Interviewer: The target is an ATP-dependent zinc protease from Flammeovirgaceae, possibly one domain of it: MKKVTRKAEKVLIGSTDHVDIPQLHLQDIACKIDTGAETSAIHCHKVKLIEREGQELICFELLDPEHRQYNGKVFTTSNFKERKVKNTSGSAEYRYVITAEVVIFGKAYTTEFTLADRERMKFPILLGKRLLKKNFLVDVSKDNLSFKQKNNHDSEK

The starting minibinder is: QKSRSDMTLEELLLEFLIILYERAKRSKKKDEKHVESLKENIISTRRAIANGGPVFVEFTKEELEEFERYVEEVENQ

This is the structural model for those sequences.
């Protein structure tokens, strides 16, 4: 007796792409599809908190000064949390995490991004397994599949 | 009118954006792009506060420093 089960199709994505994060005013920003990472990450600088009576805003700068989209401005948001993680020495560290929407193949995905000060990055954005495992199949031989689709649609109009 | 000592940090942020906007509108060296950007920030922030959604505000470094002083002044009242 033969059983055939149809699974919901995942979208094919390459090893790198360019995506949008509208809440952070980022358009066509370079990203790496990072199957070795659990959580997505955003490269940022000068992370600090403003606190008043138990309420907090996190502040951070995006991108390196050499990046084409760098504008020297600071984002503030209340939409963040701290996540306790263990480093390789076994001691605990805290990382800041924001929640924002990333647009890939014209669809918005709400996901967490760890704020990281990552020196000299070609890819300011890493997309991790938490976003990938439910939504995408990764073909490491491909690049810019979402970006190419976006530009192809724009030129047909 | 709500006292500043009773405002949440997000409400103080909104009030500060309005101060910046009114100042920018009256400036002799008016920068229309900056005025429009502040207006958009106010609209999105007001909407987020009303709906309980995430607030994202983009500042210049100078504006952030001024906001920090504004918050400190409210705390010292």
């Amino acid at each position: 007796m033969k059983k055939v089960t149809r699974k919901a199709e995942k979208v094919l994505i390459g090893s790198t792409d360019h995506v949008d994060i509208p809440q952070l005013h980022l358009q066509d920003i370079a990203c790496k599809i990072d199957t070795g990472a659990e959580t997505s990450a955003i490269h940022c600088h000068k992370v600090k908190l403003i606190e008043r009576e138990g309420q907090e805003l996190i502040c951070f700068e995006l991108l390196d000064p050499e990046h084409r989209q760098y504008n020297g401005k600071v984002f503030t948001t209340s939409n963040f949390k701290e996540r306790k993680v263990k480093n390789t020495s076994g001691s605990a560290e805290y990382r800041y995490v924001i929640t924002a929407e990333v647009v890939i193949f014209g669809k918005a995905y709400t996901t967490e991004f760890t704020l990281a000060d990552r020196e000299r990055m070609k890819f300011p954005i890493l997309l991790g397994k938490r976003l990938l495992k439910k939504n995408f199949l990764v073909d490491v031989s491909k690049d810019n599949l979402s970006f190419k689709q976006k530009n192809n649609h724009d030129s047909e109009k | 009118q709500k006292s500043r000592s009773d405002m949440t940090l997000e409400e103080l942020l909104l009030e500060f954006l309005i101060i910046l906007y009114e100042r920018a509108k009256r400036s002799k060296k008016k920068d229309e792009k900056h005025v429009e950007s502040l207006k958009e920030n106010i609209i999105s922030t007001r909407r987020a506060i009303a709906n309980g959604g995430p607030v994202f505000v983009e500042f210049t470094k100078e504006e952030l420093e001024e906001f920090e002083r504004y918050v400190e002044e409210v705390e010292n009242q």

Designer: All structures and outcomes here are computed predictions, untested by experiment.

Interviewer: Round one makes the binder mutations E10D and V57F. Glu10 hydrogen-bonds to target Ser78, and Val57 pairs its backbone with target Thr76. What happens?

Designer: Computed binding goes down, so the starting design remains the template, the best so far, on which each round builds. Both links survive, but binder Leu9 and Phe67 lose target Ile50. The bulky ring may change how the binder sits.

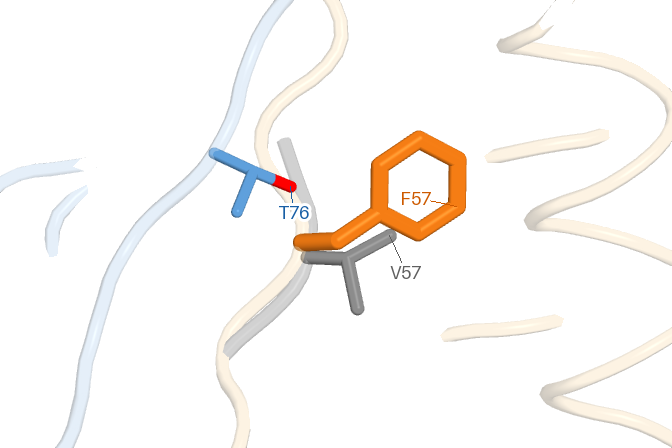
V57F is shown beside target Thr76, with the old side chain gray, the new one orange and the target blue. Each close-up shows one of several predicted models, with close polar atoms joined by dashes; only those that persist from model to model count as bonds in the text.

Interviewer: What about M7L and K61Y? Met7's backbone bonds to target Arg52, while Lys61 forms a salt bridge with target Glu61, near target Lys46.

Designer: Predicted binding holds level, and the template stays. Leu7 keeps the backbone bond, and Tyr61 hydrogen-bonds to target Glu61 and rests against target Val74. Added packing and less charge repulsion may offset the lost bridge.

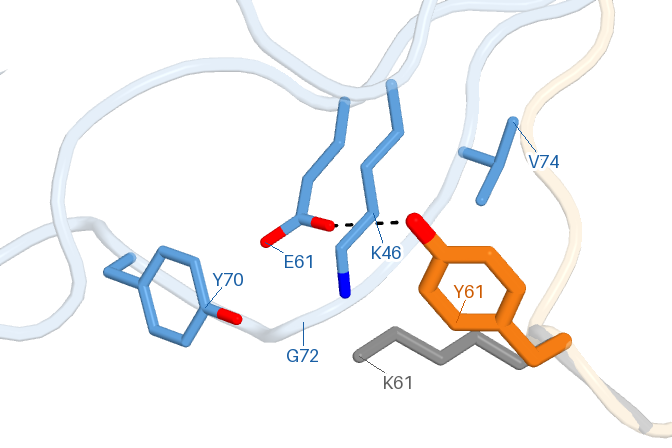
K61Y appears with target Lys46, Glu61 and Val74.

Interviewer: Next come S5K, E58Q and R69E. Ser5's backbone bonds to target Arg52, Glu58 hydrogen-bonds to target His25 and Asn71, and Arg69 has no lasting contact.

Designer: The variant ties the template in silico and is set aside. Lys5 keeps its bond, Glu69 stays free, and Gln58 bonds to His25 but no longer Asn71, suggesting that link is dispensable.

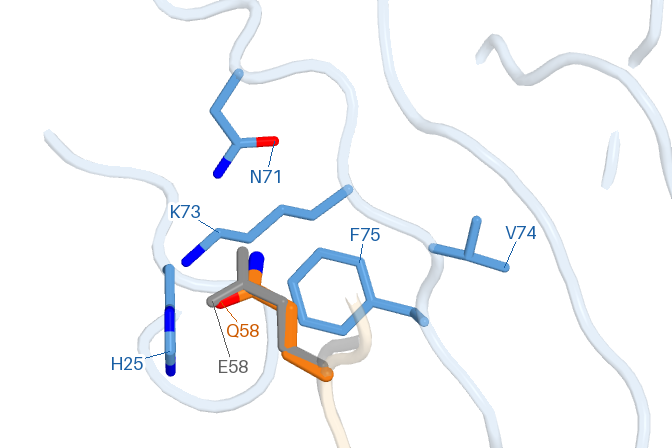
E58Q is drawn among target His25, Asn71, Lys73 and Phe75.

Interviewer: How do F56S, V57Q, T60R and E68W fare? Phe56 lies against target Gln23, Leu24 and Thr77, and Val57 pairs with target Thr76. Thr60 grazes target Lys73, and Glu68 bridges to target Lys48.

Designer: They bring a large predicted loss. Ser56 moves to target Phe75, Gln57 pairs with target Val74, and Arg60 finds no partner. Trp68 trades the salt bridge for packing around target Lys48 and Glu61. The binder's strand appears to slip out of register, though no single mutation can be blamed.

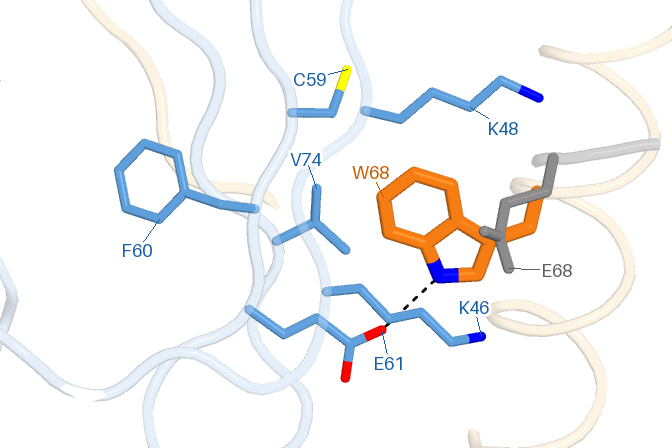
E68W is shown near target Lys46, Lys48, Cys59 and Glu61, with the old binder laid onto the new pose.

Interviewer: And V57I, E68D and E75Y? Val57 pairs with target Thr76, Glu68 bridges to target Lys48, and Glu75 leans on target Arg52.

Designer: This is a poorer predicted binder. Ile57 keeps the pairing and Tyr75 meets target Arg52 and Glu53, but Asp68 loses the bridge, probably because it is too short. Binder Ser5, Met7 and Leu12 also release Arg52.

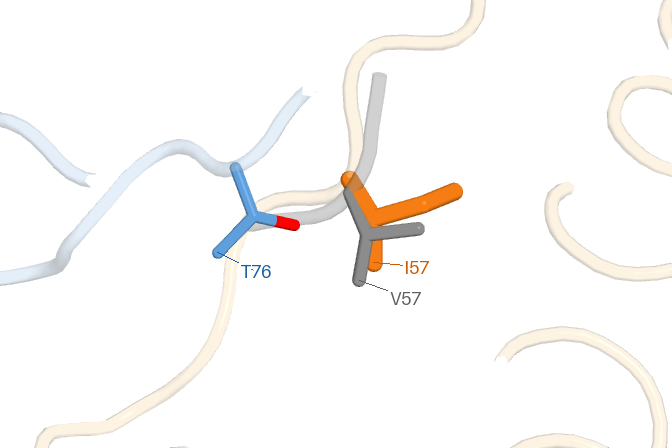
V57I sits beside target Thr76.

Interviewer: Round six has T8S, L9F and F56Y. Thr8 touches target Gln55, Leu9 nestles among target Ile50, Arg52 and Leu57, and Phe56 covers target Gln23, Leu24 and Thr77.

Designer: Computed binding is about unchanged, so the template stays. Phe9 fills the same site, and Tyr56 reaches target Ile98 and hydrogen-bonds to the backbone of target Thr99. Looser contact with Gln55 from Ser8 and Phe9 may cancel those additions.

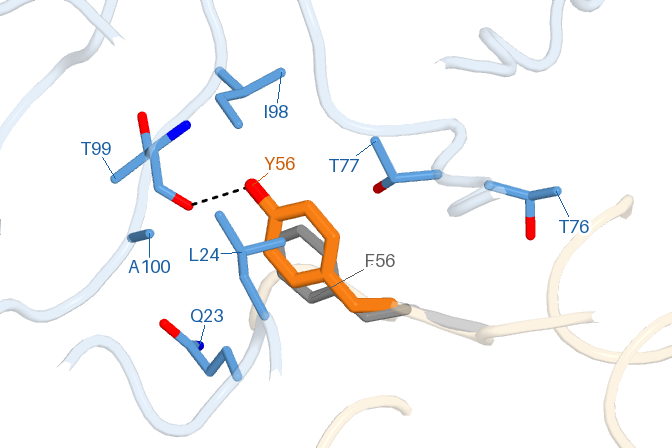
F56Y appears with target Gln23, Leu24, Thr77, Ile98 and Thr99.

Interviewer: What of L13Y, V57T and E58D? Leu13 brushes target Leu57 and Thr76, Val57 pairs with that threonine, and Glu58 bonds to target His25 and Asn71.

Designer: Computed binding goes down sharply, and the pose shifts. Thr57 keeps its pairing and Asp58 gains a salt bridge to target Lys73, but Tyr13 has no stable contact and binder Leu9 loses target Ile50. Tyrosine may be too large here, though that isn't isolated.

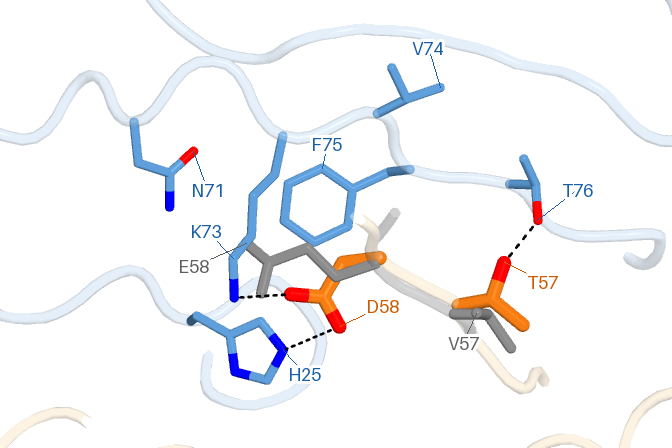
E58D and V57T are drawn with target His25, Lys73, Phe75 and Thr76.

Interviewer: Then G53E and F56N. Gly53 has no regular partner, and Phe56 lies on target Gln23, Leu24 and Thr77.

Designer: The pair outperforms the template in silico, and both mutations carry forward. Binder Glu53 stays free, while Asn56 touches target Phe75 and hydrogen-bonds to Thr77. Binder Val55 gains backbone pairing with target Ser78, so the loop may settle more snugly.

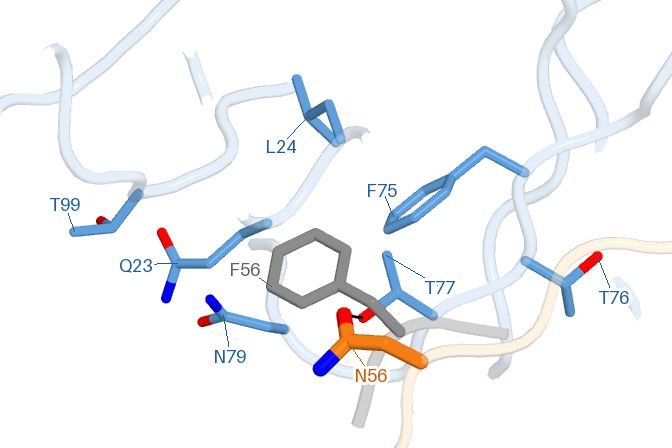
F56N is shown among target Gln23, Leu24, Phe75 and Thr77.

Interviewer: What do L9E, F67L and E75L do? Leu9 and Phe67 both cover target Ile50 and Leu57, and Glu75 now bridges to target Arg52.

Designer: The predicted loss is large, and the binder cannot be placed reliably, leaving no contacts to interpret. A charge against that hydrophobic patch is a plausible cause, but the other mutations may contribute.

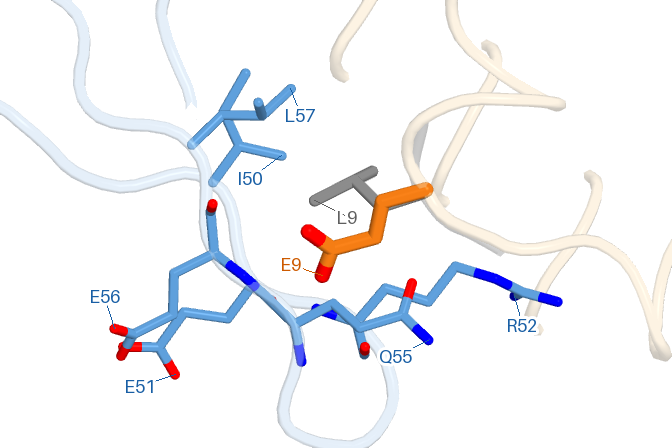
L9E appears near target Ile50, Arg52 and Leu57, with the variant laid onto the earlier pose.

Interviewer: How about L9I, V74I and E75Y? Leu9 occupies that same patch, binder Val74 skims target Arg52, and Glu75 bridges to it.

Designer: The variant underperforms in silico. Ile9 keeps most of leucine's contacts and Ile74 remains peripheral, while Tyr75 lies against Arg52 with no salt bridge. Either the lost charge pair or isoleucine's branching could be responsible.

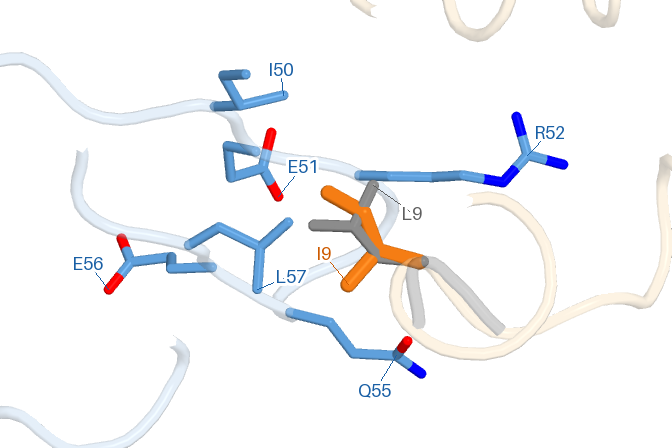
L9I is drawn with target Ile50, Arg52, Gln55 and Leu57.

Interviewer: Round eleven combines L12E, E58Y and E75Y. Leu12 and Glu75 both meet target Arg52, and Glu58 hydrogen-bonds to target His25.

Designer: Computed binding goes down. Glu12 gains a bridge to Arg52, but Tyr75 hardly reaches that arginine and binder Leu9 loses it. Tyr58 bonds to target Asn71 instead of His25. The new bridge may not repay the disturbed packing.

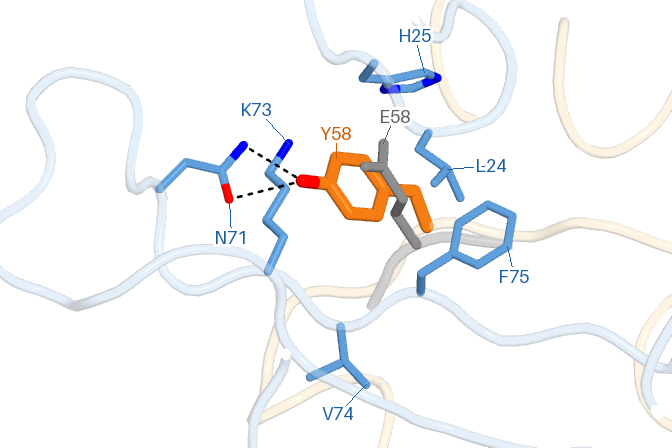
E58Y sits among target His25, Asn71, Lys73 and Phe75.

Interviewer: And R4L with L9F? Arg4's backbone bonds to target Arg52, and Leu9 touches target Ile50, Arg52 and Leu57.

Designer: That gives a much poorer predicted binder. Leu4 keeps the bond and Phe9 keeps the site, although binder Thr8 loses target Gln55. The contacts don't explain so large a drop. Since L9F is tolerated in round six, suspicion falls on R4L or the combination.

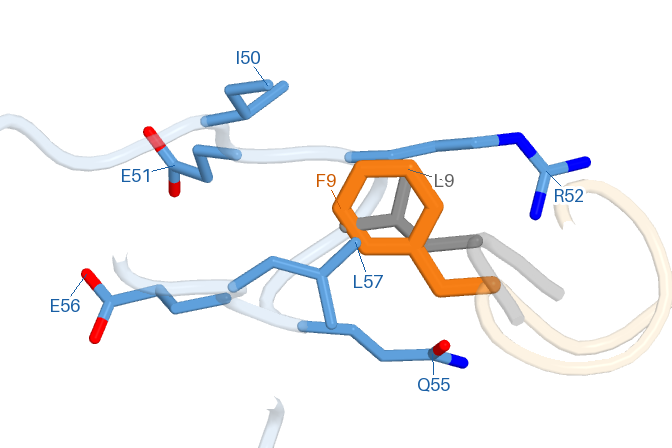
L9F is shown with target Ile50, Glu51, Arg52 and Leu57.

Interviewer: Next are L9F, E10D and N56F. Leu9 sits by target Ile50 and Leu57, Glu10 bonds to target Ser78, and Asn56 meets target Phe75 and Thr77.

Designer: Computed binding goes up, making this the template. Phe9 and Asp10 keep those contacts, while Phe56 spreads over target Gln23, Leu24, Phe75, Thr77, Ile98 and Ala100. Burying more hydrophobic surface probably outweighs binder Val55's lost pairing with Ser78.

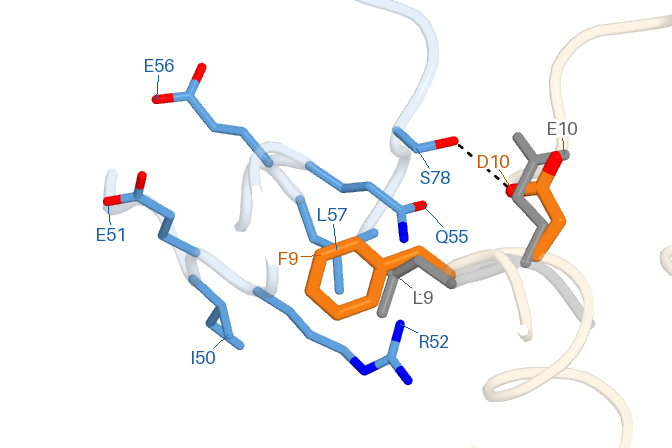
L9F and E10D appear with target Ile50, Arg52, Leu57 and Ser78, with the old binder laid onto the new pose.

Interviewer: What follows from Q1N and F9L? Gln1 has no persistent contact, and Phe9 covers the patch around target Ile50.

Designer: A predicted loss. Asn1 is also free, Leu9 falls short of Ile50, and binder Ser5 loses its bond to target Arg52. With position 1 off the interface, this suggests the larger ring fills the site better in this template.

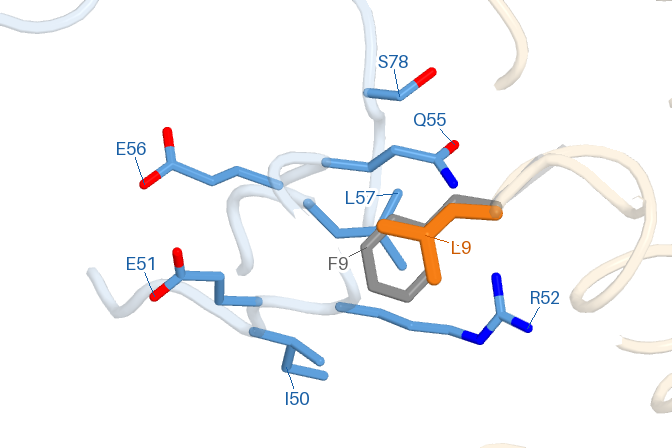
F9L is drawn beside target Ile50, Arg52 and Leu57.

Interviewer: Consider E58T and F59E. Glu58 bonds to target His25 and Asn71, while Phe59 pairs its backbone with target Val74 and rests on target Thr76.

Designer: The variant underperforms heavily in silico, with no dependable placement on the target. Swapping an aromatic ring for a charge may unsettle the pairing strand, though the two mutations can't be separated.

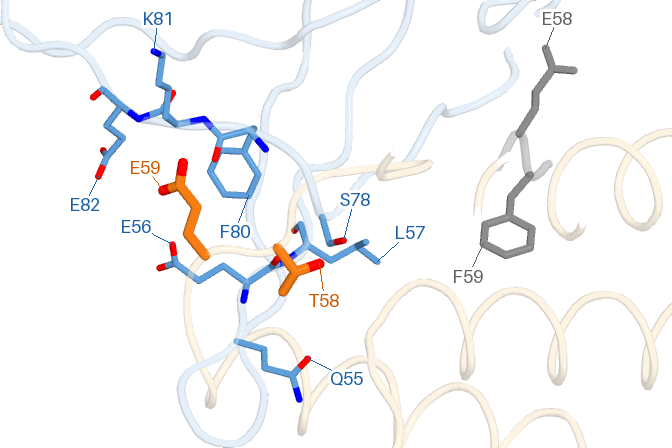
E58T and F59E are shown with target Gln55, Leu57, Ser78 and Phe80, with the variant laid onto the earlier pose.

Interviewer: What about E58I, V71T and E75K? Glu58 has those same bonds, Val71 touches target Arg52, and Glu75 bridges to that arginine, close to target Glu53.

Designer: Predicted binding is much the same, and the template stays. Ile58 loses the hydrogen bonds but still lies against target His25, Lys73 and Phe75, while Thr71 and Lys75 only graze Arg52. Neither glutamate seems essential.

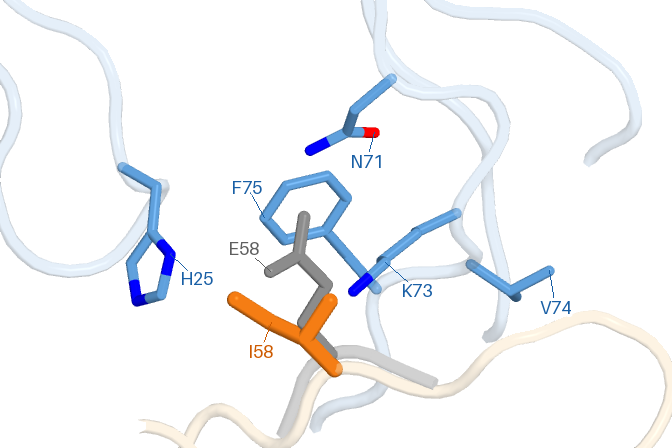
E58I appears among target His25, Asn71, Lys73 and Phe75.

Interviewer: Round seventeen brings T8N, K29D, N41Q and E75A. Thr8 brushes target Gln55, Lys29 has no partner, Asn41 skims target His25, and Glu75 sits by target Arg52 and Glu53.

Designer: This is a predicted gain, and all four enter the template. Gln41 now rests against His25, Ala75 leaves the interface, and Asn8 and Asp29 add no contacts. Glutamine's reach may help, as may removing the repulsion from Glu53.

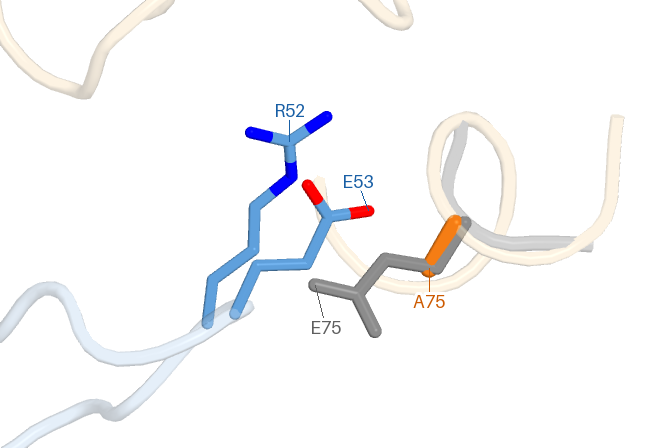
E75A is drawn with target Arg52 and Glu53.

Interviewer: How do F56D and E58L compare? Phe56 covers target Leu24, Ile98 and Ala100, and Glu58 bonds to target His25 and Asn71.

Designer: Computed binding goes down steeply. Asp56 leaves that patch for target Phe75 and Thr77, Leu58 keeps only packing contacts, and binder Gln41 loses His25. Asn56 and Ile58 make similar contacts in earlier rounds without a loss, so the charge at 56 may be the difficulty.

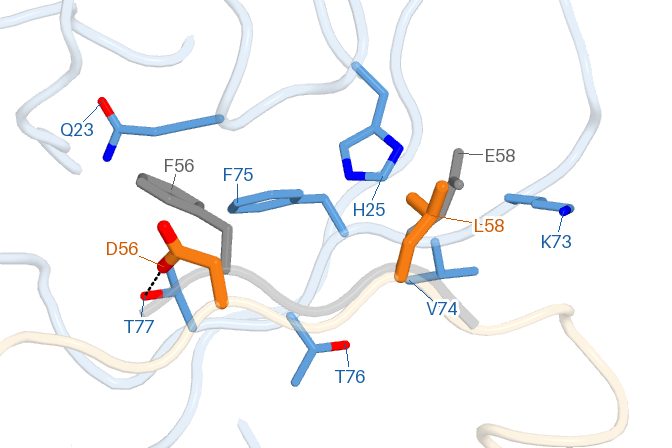
F56D and E58L sit near target His25, Lys73, Phe75 and Thr77.

Interviewer: And F9L with V57I? Phe9 covers target Ile50 and Leu57, and Val57 pairs with target Thr76.

Designer: The result is a poorer predicted binder. Ile57 keeps the pairing, but Leu9 again misses Ile50, although binder Phe67 reaches it. Binder Gln41 and Phe56 also lose target His25 and Ala100, respectively. This fits a preference for Phe9, though V57I may share the cost.

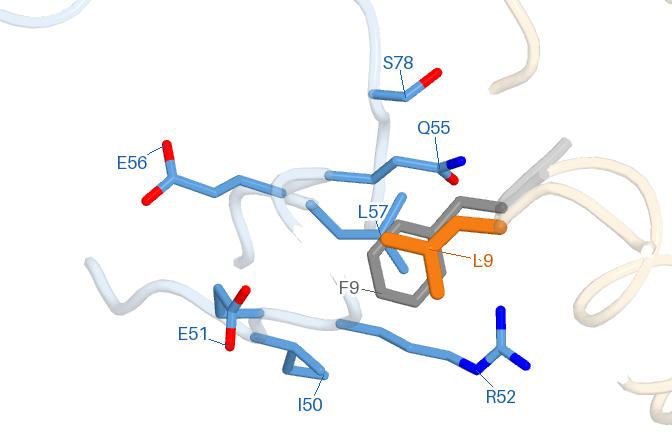
F9L is shown among target Ile50, Arg52, Gln55 and Leu57.

Interviewer: Which design is best overall?

Designer: The one from round seventeen, a far better predicted binder than the start. It carries T8N, L9F, E10D, K29D, N41Q, G53E and E75A: QKSRSDMNFDELLLEFLIILYERAKRSKDKDEKHVESLKEQIISTRRAIANGEPVFVEFTKEELEEFERYVEEVANQ

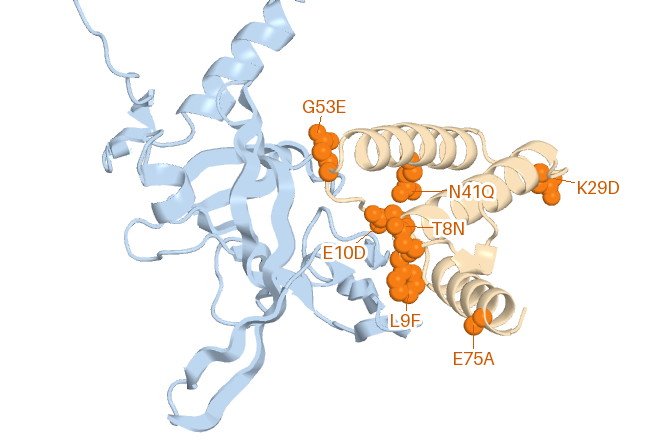
The final complex has the target pale blue and the binder pale orange, with side chains that differ from the start as orange spheres.

Interviewer: What does this target want from a binder?

Designer: The predictions favor two hydrophobic anchors and a paired strand. Binder Phe9 covers target Ile50, Arg52 and Leu57, supported by binder Leu12, Leu13, Phe67 and Val71. Binder Phe56 covers target Leu24, Ile98 and Ala100, although asparagine offers a polar alternative with different contacts. Binder Val57 and Phe59 pair their backbones with target Thr76 and Val74, and every round replacing either brings a predicted loss, always alongside other mutations.

Around that core, the favored design has binder Asp10 bonding to target Ser78, Gln41 against target His25, and salt bridges from Lys61 and Glu68 to target Glu61 and Lys48. Binder position 58 tolerates glutamine or isoleucine, and 75 can be small and neutral. The predictions argue against negative charge at binder positions 9, 56 and 59, and counsel caution over tyrosine at 13 or 75 and over replacing Arg4 or Glu68.